Arginines, a flexible tail and one acidic patch: which nanobody side chains suit this helix-turn-helix protein?

The target is a helix-turn-helix protein from Gammaproteobacteria, a family best known for binding DNA. The surface covered here has three parts: the N-terminal tail (Met1 to Asn6), the helix from Ala10 to Met16 with the loop after it (Gly17 to Ser19), and a patch near the C-terminal end around Glu63, Arg64 and Gly65. It is rich in positive charge, with Arg3, Arg11, Arg13, Arg21 and Arg64 all nearby, while Glu63 supplies a negative spot. Small and greasy residues such as Ala14 and Met16 lie between the charges.

Everything said here about structure and binding is computed, and nothing has been measured.

The binder is a nanobody, numbered straight along the chain shown, not by an antibody scheme. CDR2 and CDR3 are two of its binding loops. "The template" means the best design so far, and each mutant is compared with it. The first template is the starting design, for which the prediction gives no reliable placement on the target.

Target sequence: MTRNMNTPVARWRARMGLSQRAAAEALGMALSSYQDQERGINRQTGQPIRTPLTLLLACAAIERGIAPVE

Starting nanobody: QVQLQESGGGLVQAGSSLRLACAATGSTSGLSARGWYRQAPGKQRGMVAIIRKDGSTLYADSVKGRFTISRDNAKNTVYLQMNSLKPEDTATYYCHAVLLSGSGYGGTFYDYWGQGTQVTVSS

Structure prediction before any mutation:
């Protein structure tokens, strides 16, 4: 029963201790969209997902407690 | 291979305190962040409190100042001290753990959930 996810998003969530739903909420994403990013594969198409730079930066900002710009 | 066991739930009056405990057993050497979530009927399961490997904590706004998460690493147990309980705190409380396995490339990680313990706060 392994959820082996080598994506940067998966490792970020593991460090943060968030459930998937909490992580999606923190990022302002729908849960299903977040889950695709964490897995690295689009569930409907089967195609790989390259993690967007903006998502990586958002994860880093949240980890450091940086508030969104206004 | 991790089992989480919650305890400490019950029926109490508003203004009372409860302490929940979540013991982890099994292959626990990779345990990282631990937390508490709650779900009331008709609601989604929501974060209550998280304690991370480095000891930092995060709380839902609705419980700040009233709830305190803590841990005892020797017992592999996390606690949720719930003070000044309100009827709105009524829910099933679930403990959550993230485990990172150090074997293999990139590591592997799992989410574990307890079975839940009921907390009911009467007015």
């Amino acid at each position: 029963m392994t959820r082996n996810m080598n994506t940067p998003v998966a490792r970020w969530r593991a460090r943060m201790g968030l459930s998937q739903r909490a992580a999606a909420e923190a990022l302002g994403m729908a849960l299903s969209s977040y889950q695709d990013q964490e897995r690295g594969i689009n569930r409907q198409t089967g195609q790989p997902i390259r993690t967007p730079l903006t998502l990586l930066l958002a994860c880093a900002a949240i980890e450091r407690g940086i508030a969104p710009v206004e | 291979q991790v089992q989480l066991q919650e305890s400490g739930g019950g029926l109490v009056q508003a203004g009372s305190s409860l302490r929940l405990a979540c013991a982890a057993t099994g292959s626990t050497s990779g345990l990282s962040a631990r937390g508490w979530y709650r779900q009331a009927p008709g609601k989604q399961r929501g974060m209550v409190a998280i304690i991370r490997k480095d000891g930092s904590t995060l709380y839902a706004d609705s419980v700040k100042g009233r709830f305190t998460i803590s841990r005892d690493n020797a017992k592999n147990t996390v606690y949720l001290q719930m003070n000044s309980l309100k009827p709105e705190d009524t829910a099933t409380y679930y403990c959550h753990a993230v485990l990172l396995s150090g074997s293999g490339y990139g590591g592997t990680f799992y989410d574990y959930w307890g079975q839940g313990t009921q907390v009911t706060v009467s007015s």

1. The first mutant combines S56Y in CDR2 with T108S, Y110K and D111E in CDR3. It is far superior by the score and becomes the template. The old contacts can't be described, because the starting pose is unreliable. In the new model, the Tyr56 side chain hydrogen-bonds to the backbone of the target's Ile62 and packs against Gly65. Ser108 makes slight contact with Thr2, Arg3 and Met5, Lys110 lies against Thr2, and Glu111 forms salt bridges with Arg3 and Arg13. An acid facing two arginines is sensible chemistry, but Asp111 was already acidic and four substitutions arrive together, so none can be given the credit.

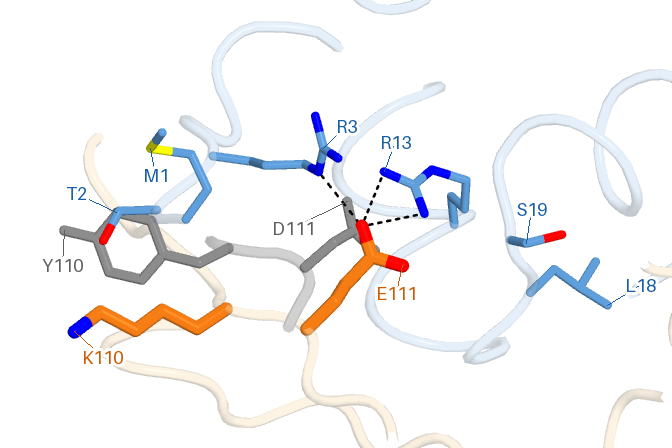
Close-up of D111E and Y110K, with the old side chains gray, the new ones orange and the target's Met1, Thr2, Arg3, Arg13, Leu18 and Ser19 blue. Throughout, dashed lines are the polar contacts of just the one model drawn; the text follows the consensus of the predictions, so the two can differ.

2. Next come R52K in CDR2 and S103D, Y105L and G107D in CDR3. Together they are predicted to be severely damaging, and the template stays. In the template, Arg52 packs on the target's Met16, forms a salt bridge with Glu63 and hydrogen-bonds to that residue's backbone. Ser103 lightly meets Met5 and Arg11, Tyr105 packs on Asn6, and Gly107 pairs backbone to backbone with Met5. The mutant has no reliable pose, so its contacts can't be read. Lys52 keeps the positive charge, so loss of charge there can't be the explanation, and the group doesn't show which substitution does the harm.

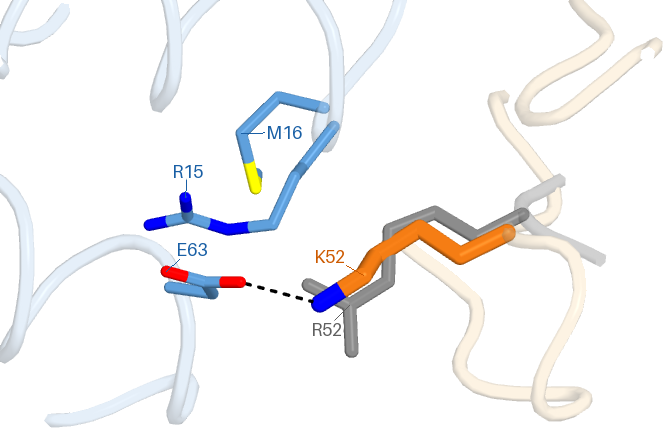
Close-up of R52K, with the target's Arg15, Met16 and Glu63.

3. This mutant carries one substitution, G102L, in CDR3. Predicted affinity decreases, and the template is kept. Gly102 makes only light contact with the target's Met5, while Leu102 has no lasting contact and the whole binder settles in a different pose. A likely reason is size: glycine has no side chain, and leucine's bulk may not fit the loop's original arrangement.

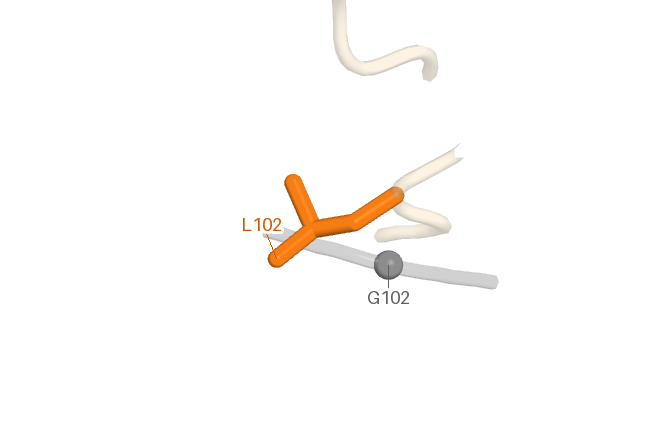
Close-up of G102L, with the old binder laid onto the new pose and no target residue close enough to be drawn.

4. F109Y, also in CDR3, adds a single hydroxyl group to an aromatic ring. The mutant is inferior by the score, so Phe109 remains. Both residues pair backbone to backbone with the target's Arg3 and pack on Arg3, Met5 and Ala14. Phe109 also packs on Arg13, where Tyr109 makes a hydrogen bond instead, and Leu100 of the binder gains packing on Met5 and Ala14. On contacts alone this looks like a fair trade. The drop may reflect the cost of placing a polar hydroxyl in a largely packed spot.

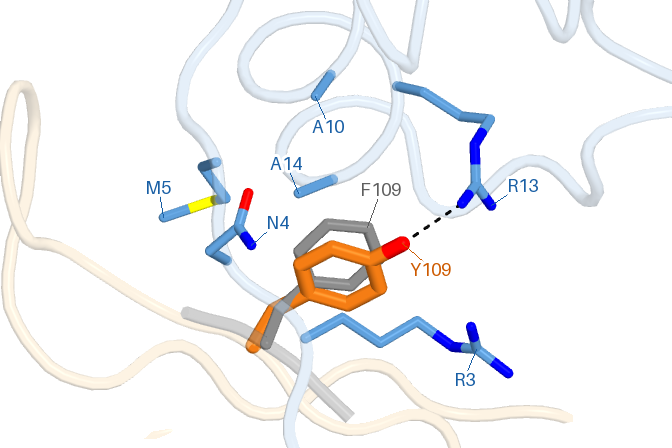
Close-up of F109Y, with the target's Arg3, Asn4, Met5, Ala10, Arg13 and Ala14.

5. L100P replaces a flexible greasy residue in CDR3 with a rigid one. It is predicted to diminish binding, and the template is unchanged. Leu100 grazes the target's Met5 and Ala14, whereas Pro100 holds no steady contact and the pose changes. Proline restricts the backbone, which may push the loop away from its earlier shape.

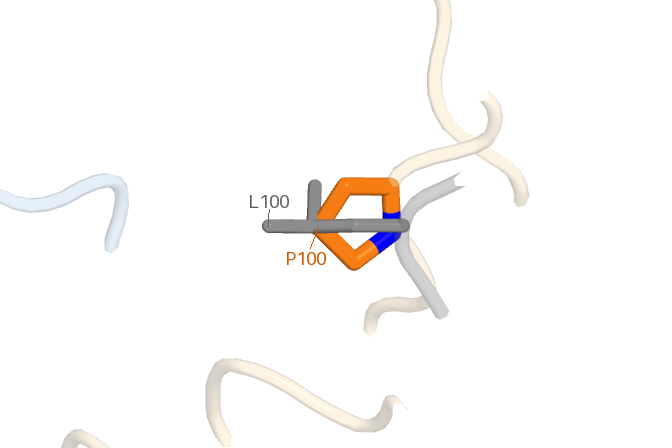
Close-up of L100P, with the old binder laid onto the new pose and no target residue close enough to be drawn.

6. R52W tests the CDR2 arginine on its own. Predicted affinity decreases sharply, and Arg52 stays in the template. Arg52 has three modelled interactions to lose: packing on the target's Met16, a salt bridge with Glu63 and a hydrogen bond to the Glu63 backbone. With Trp52 the prediction no longer settles on a dependable pose. Tryptophan is large enough to pack on a methionine, but it has no charge to pair with Glu63, which probably matters here.

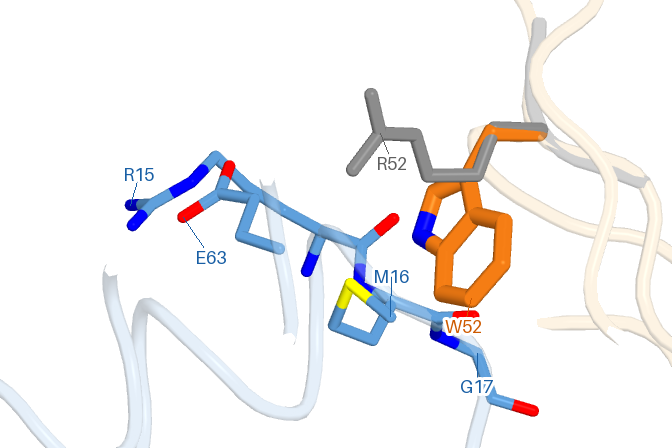
Close-up of R52W, with the variant laid onto the earlier design's pose and the target's Arg15, Met16, Gly17 and Glu63.

7. Here Y56R, S108Q, K110D and E111Y revisit the four positions of the first mutant with different residues. The combination is far inferior by the score and is dropped. It gives up Tyr56's contacts with the target's Ile62 and Gly65, Ser108's light touches on the tail, Lys110's packing on Thr2 and Glu111's salt bridges with Arg3 and Arg13. No trustworthy pose replaces them. Tyr111 has no negative charge to offer two arginines, a plausible contributor, though the four effects can't be separated.

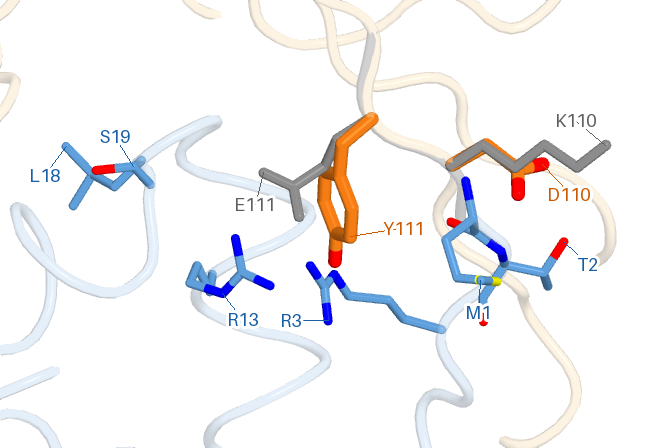
Close-up of E111Y and K110D, with the variant laid onto the earlier design's pose and the target's Met1, Thr2, Arg3, Arg13, Leu18 and Ser19.

8. Y105K swaps an aromatic residue in CDR3 for a charged, flexible one. It is predicted to be advantageous, and Lys105 joins the template. The contacts don't explain why. Tyr105 packs on the target's Asn6, while Lys105 only brushes Met5, Asn6 and Arg11, the last of which carries the same charge. Ile50 of the binder also loses its packing on Met16.

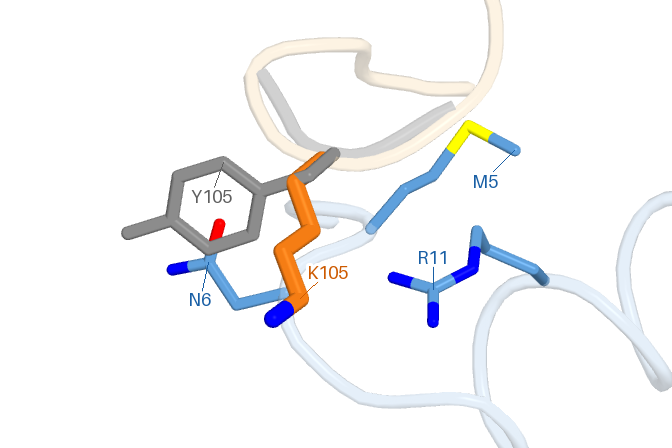
Close-up of Y105K, with the target's Met5, Asn6 and Arg11.

9. L58I in CDR2 exchanges one greasy side chain for another of the same size but a different shape. Predicted affinity increases, and Ile58 enters the template. Leu58 lightly touches the target's Met16 and Leu18, and Ile58 keeps only the Met16 contact. Again the listed contacts offer no reason for the gain.

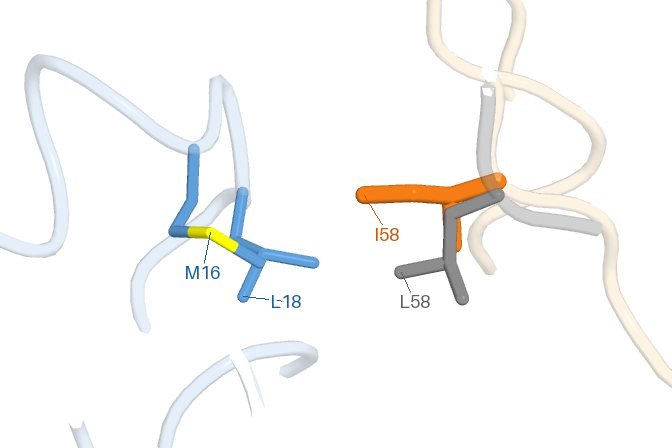
Close-up of L58I, with the target's Met16 and Leu18.

10. This mutant brings together R52H in CDR2 and V98I, G107S and E111D in CDR3. It is predicted to be strongly damaging, and the template stands. At stake are Arg52's packing on the target's Met16 and its hydrogen bond to the Glu63 backbone, Val98's packing on Ala14, Gly107's backbone pairing with Met5, and Glu111's salt bridges with Arg3 and Arg13. The model finds no convincing pose for the mutant. Histidine is shorter than arginine and often uncharged, so it may be a poor stand-in at position 52, but the blame can't be assigned within the group.

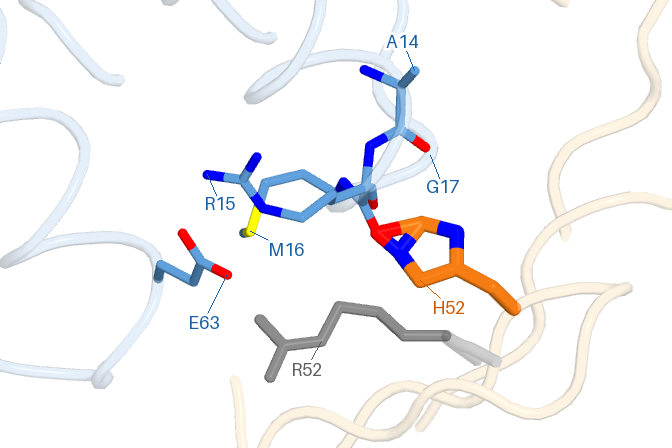
Close-up of R52H, with the target's Ala14, Arg15, Met16, Gly17 and Glu63.

11. S101V puts a greasy residue in place of a small polar one in CDR3. The substitution is predicted to be tolerated, with the score essentially level, and the template keeps Ser101. Neither residue holds a steady contact with the target, which fits the lack of effect. Some contacts shift elsewhere: Gln44 gains a hydrogen bond to the target's Arg21, Glu111 pairs backbone to backbone with Met1, and Lys105 comes close to the like-charged Arg11.

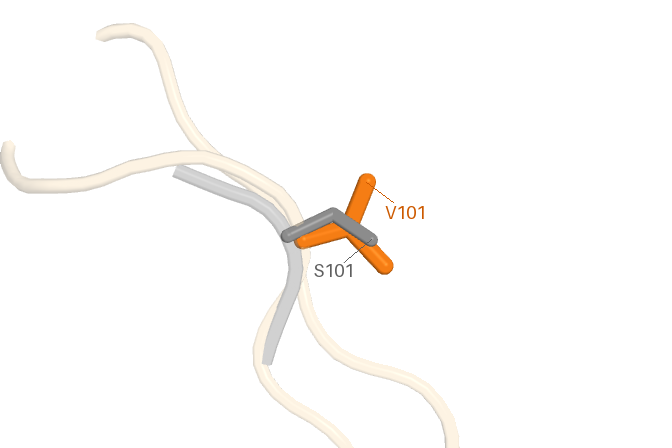
Close-up of S101V, with no target residue close enough to be drawn.

12. K105Y restores the original tyrosine, now alongside Ile58. The mutant is inferior by the score, so Lys105 stays. Tyr105 again packs on the target's Asn6, and the light touches on Met5 and Arg11 disappear. This agrees with the earlier swap in the other direction. Lysine is preferred in both backgrounds even though tyrosine packs more firmly, and the contacts still don't say why.

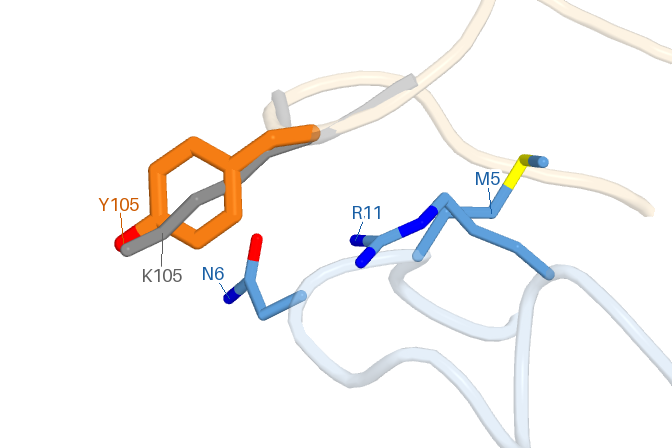
Close-up of K105Y, with the target's Met5, Asn6 and Arg11.

13. E111D shortens the CDR3 acid while keeping its charge. It is predicted to diminish binding greatly, and the template retains Glu111. The template's acid forms salt bridges with the target's Arg3 and Arg13. Asp111 pairs with Arg64 instead, in a different pose. Charge alone is therefore not enough, and the likely reason is reach, since aspartate is shorter.

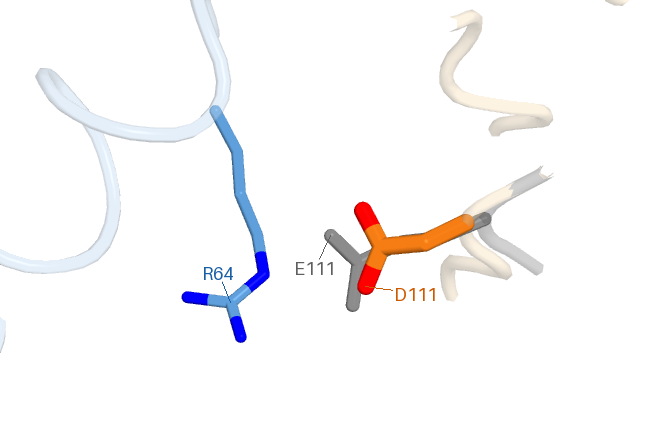
Close-up of E111D, with the old binder laid onto the new pose and the target's Arg64.

14. Four substitutions come together here: R52V in CDR2, with L100S, G107W and S108N in CDR3. Predicted affinity falls steeply, and none is carried forward. The template's Arg52 contacts with the target's Met16 and Glu63 are in play, as are Leu100's light touch on Ala14, Gly107's backbone pairing with Met5 and Ser108's slight contacts along the tail. The mutant's pose is too uncertain to interpret. Valine can't hydrogen-bond through its side chain as Arg52 does, which may contribute, but the group leaves the cause open.

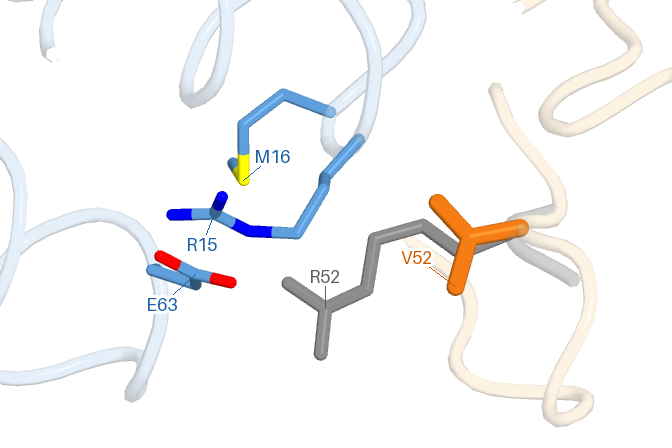
Close-up of R52V, with the variant laid onto the earlier design's pose and the target's Arg15, Met16 and Glu63.

15. S32T in CDR1 is joined by R52D in CDR2 and by G102Y and G107V in CDR3. The result is far inferior by the score, and the template doesn't change. Ser32 and Gly102 make only faint contacts, with the target's Ala14 and Met5 respectively, while Arg52 and Gly107 hold the firmer ones already described. The prediction offers no clear pose. Asp52 would bring a negative charge towards Glu63, where repulsion is a reasonable suspicion, though not one this mixture can prove.

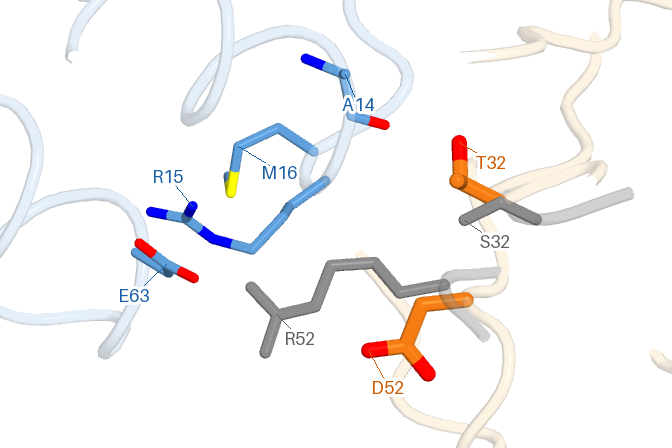
Close-up of R52D and S32T, with the variant laid onto the earlier design's pose and the target's Ala14, Arg15, Met16 and Glu63.

16. K110E reverses the charge at a CDR3 position. It is predicted to be neutral, and Lys110 remains in the template. Both side chains pack on the target's Thr2. Threonine is uncharged, which may be why the sign of the charge matters so little.

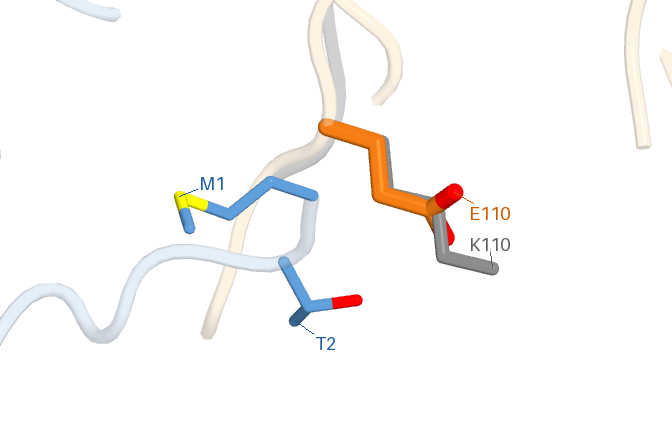
Close-up of K110E, with the target's Met1 and Thr2.

17. G106D gives a CDR3 glycine an acidic side chain. The substitution is predicted to be highly damaging, and the template keeps Gly106. Gly106 lightly touches the target's Met5 and Asn6, and Asp106 has no steady contact. Trp113 of the binder also loses its packing on Ser19, although Gln44 gains a hydrogen bond to Arg21 and Lys110 packs on Met1. The loop may depend on glycine's small size here.

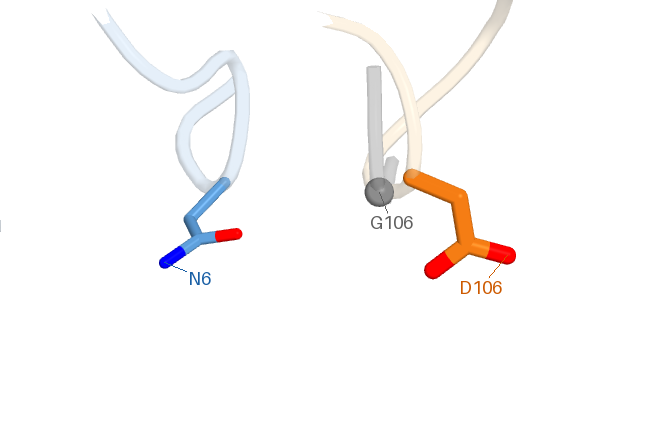
Close-up of G106D, with the target's Asn6.

The overall best is the template after L58I, which carries S56Y, L58I, Y105K, T108S, Y110K and D111E. It is far superior to the starting design by the score, and its interface is predicted with confidence.

Best design: QVQLQESGGGLVQAGSSLRLACAATGSTSGLSARGWYRQAPGKQRGMVAIIRKDGYTIYADSVKGRFTISRDNAKNTVYLQMNSLKPEDTATYYCHAVLLSGSGKGGSFKEYWGQGTQVTVSS

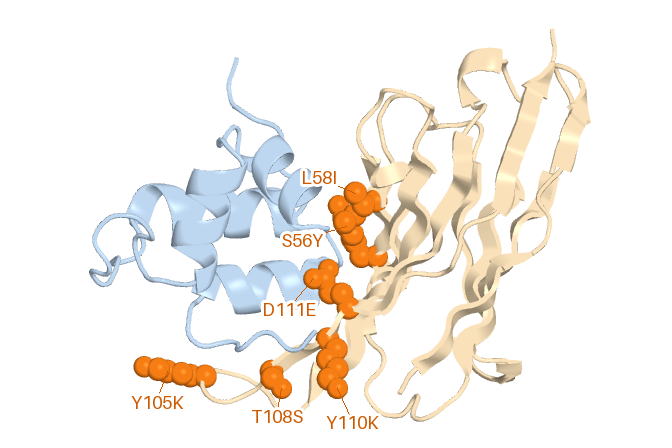
The whole final complex, with the target pale blue, the binder pale orange and the side chains that differ from the start shown as orange spheres.

What does this target want from a binder? The predictions favor a long acid at position 111, where glutamate reaches Arg3 and Arg13; aspartate alone is much worse. They favor arginine at 52, beside Met16 and Glu63. Tryptophan fails there on its own, while lysine, histidine, valine and aspartate fail only in mixed groups, so those four are less certain. At 109, a phenylalanine among Arg3, Met5, Arg13 and Ala14 is preferred to tyrosine.

In CDR3, the predictions favor keeping glycine at 102 and 106 and avoiding proline at 100. Gly107 pairs with the Met5 backbone, but it is only ever changed together with Arg52, so its own importance is unresolved. Lysine at 105 and isoleucine at 58 are favored without a clear contact-based reason. Positions 101 and 110 look forgiving of the single changes tried. Tyr37, Ile50, His96 and Trp113 also line the modelled interface around Gly17 to Ser19, but they are never varied, so their value is an expectation from contacts alone.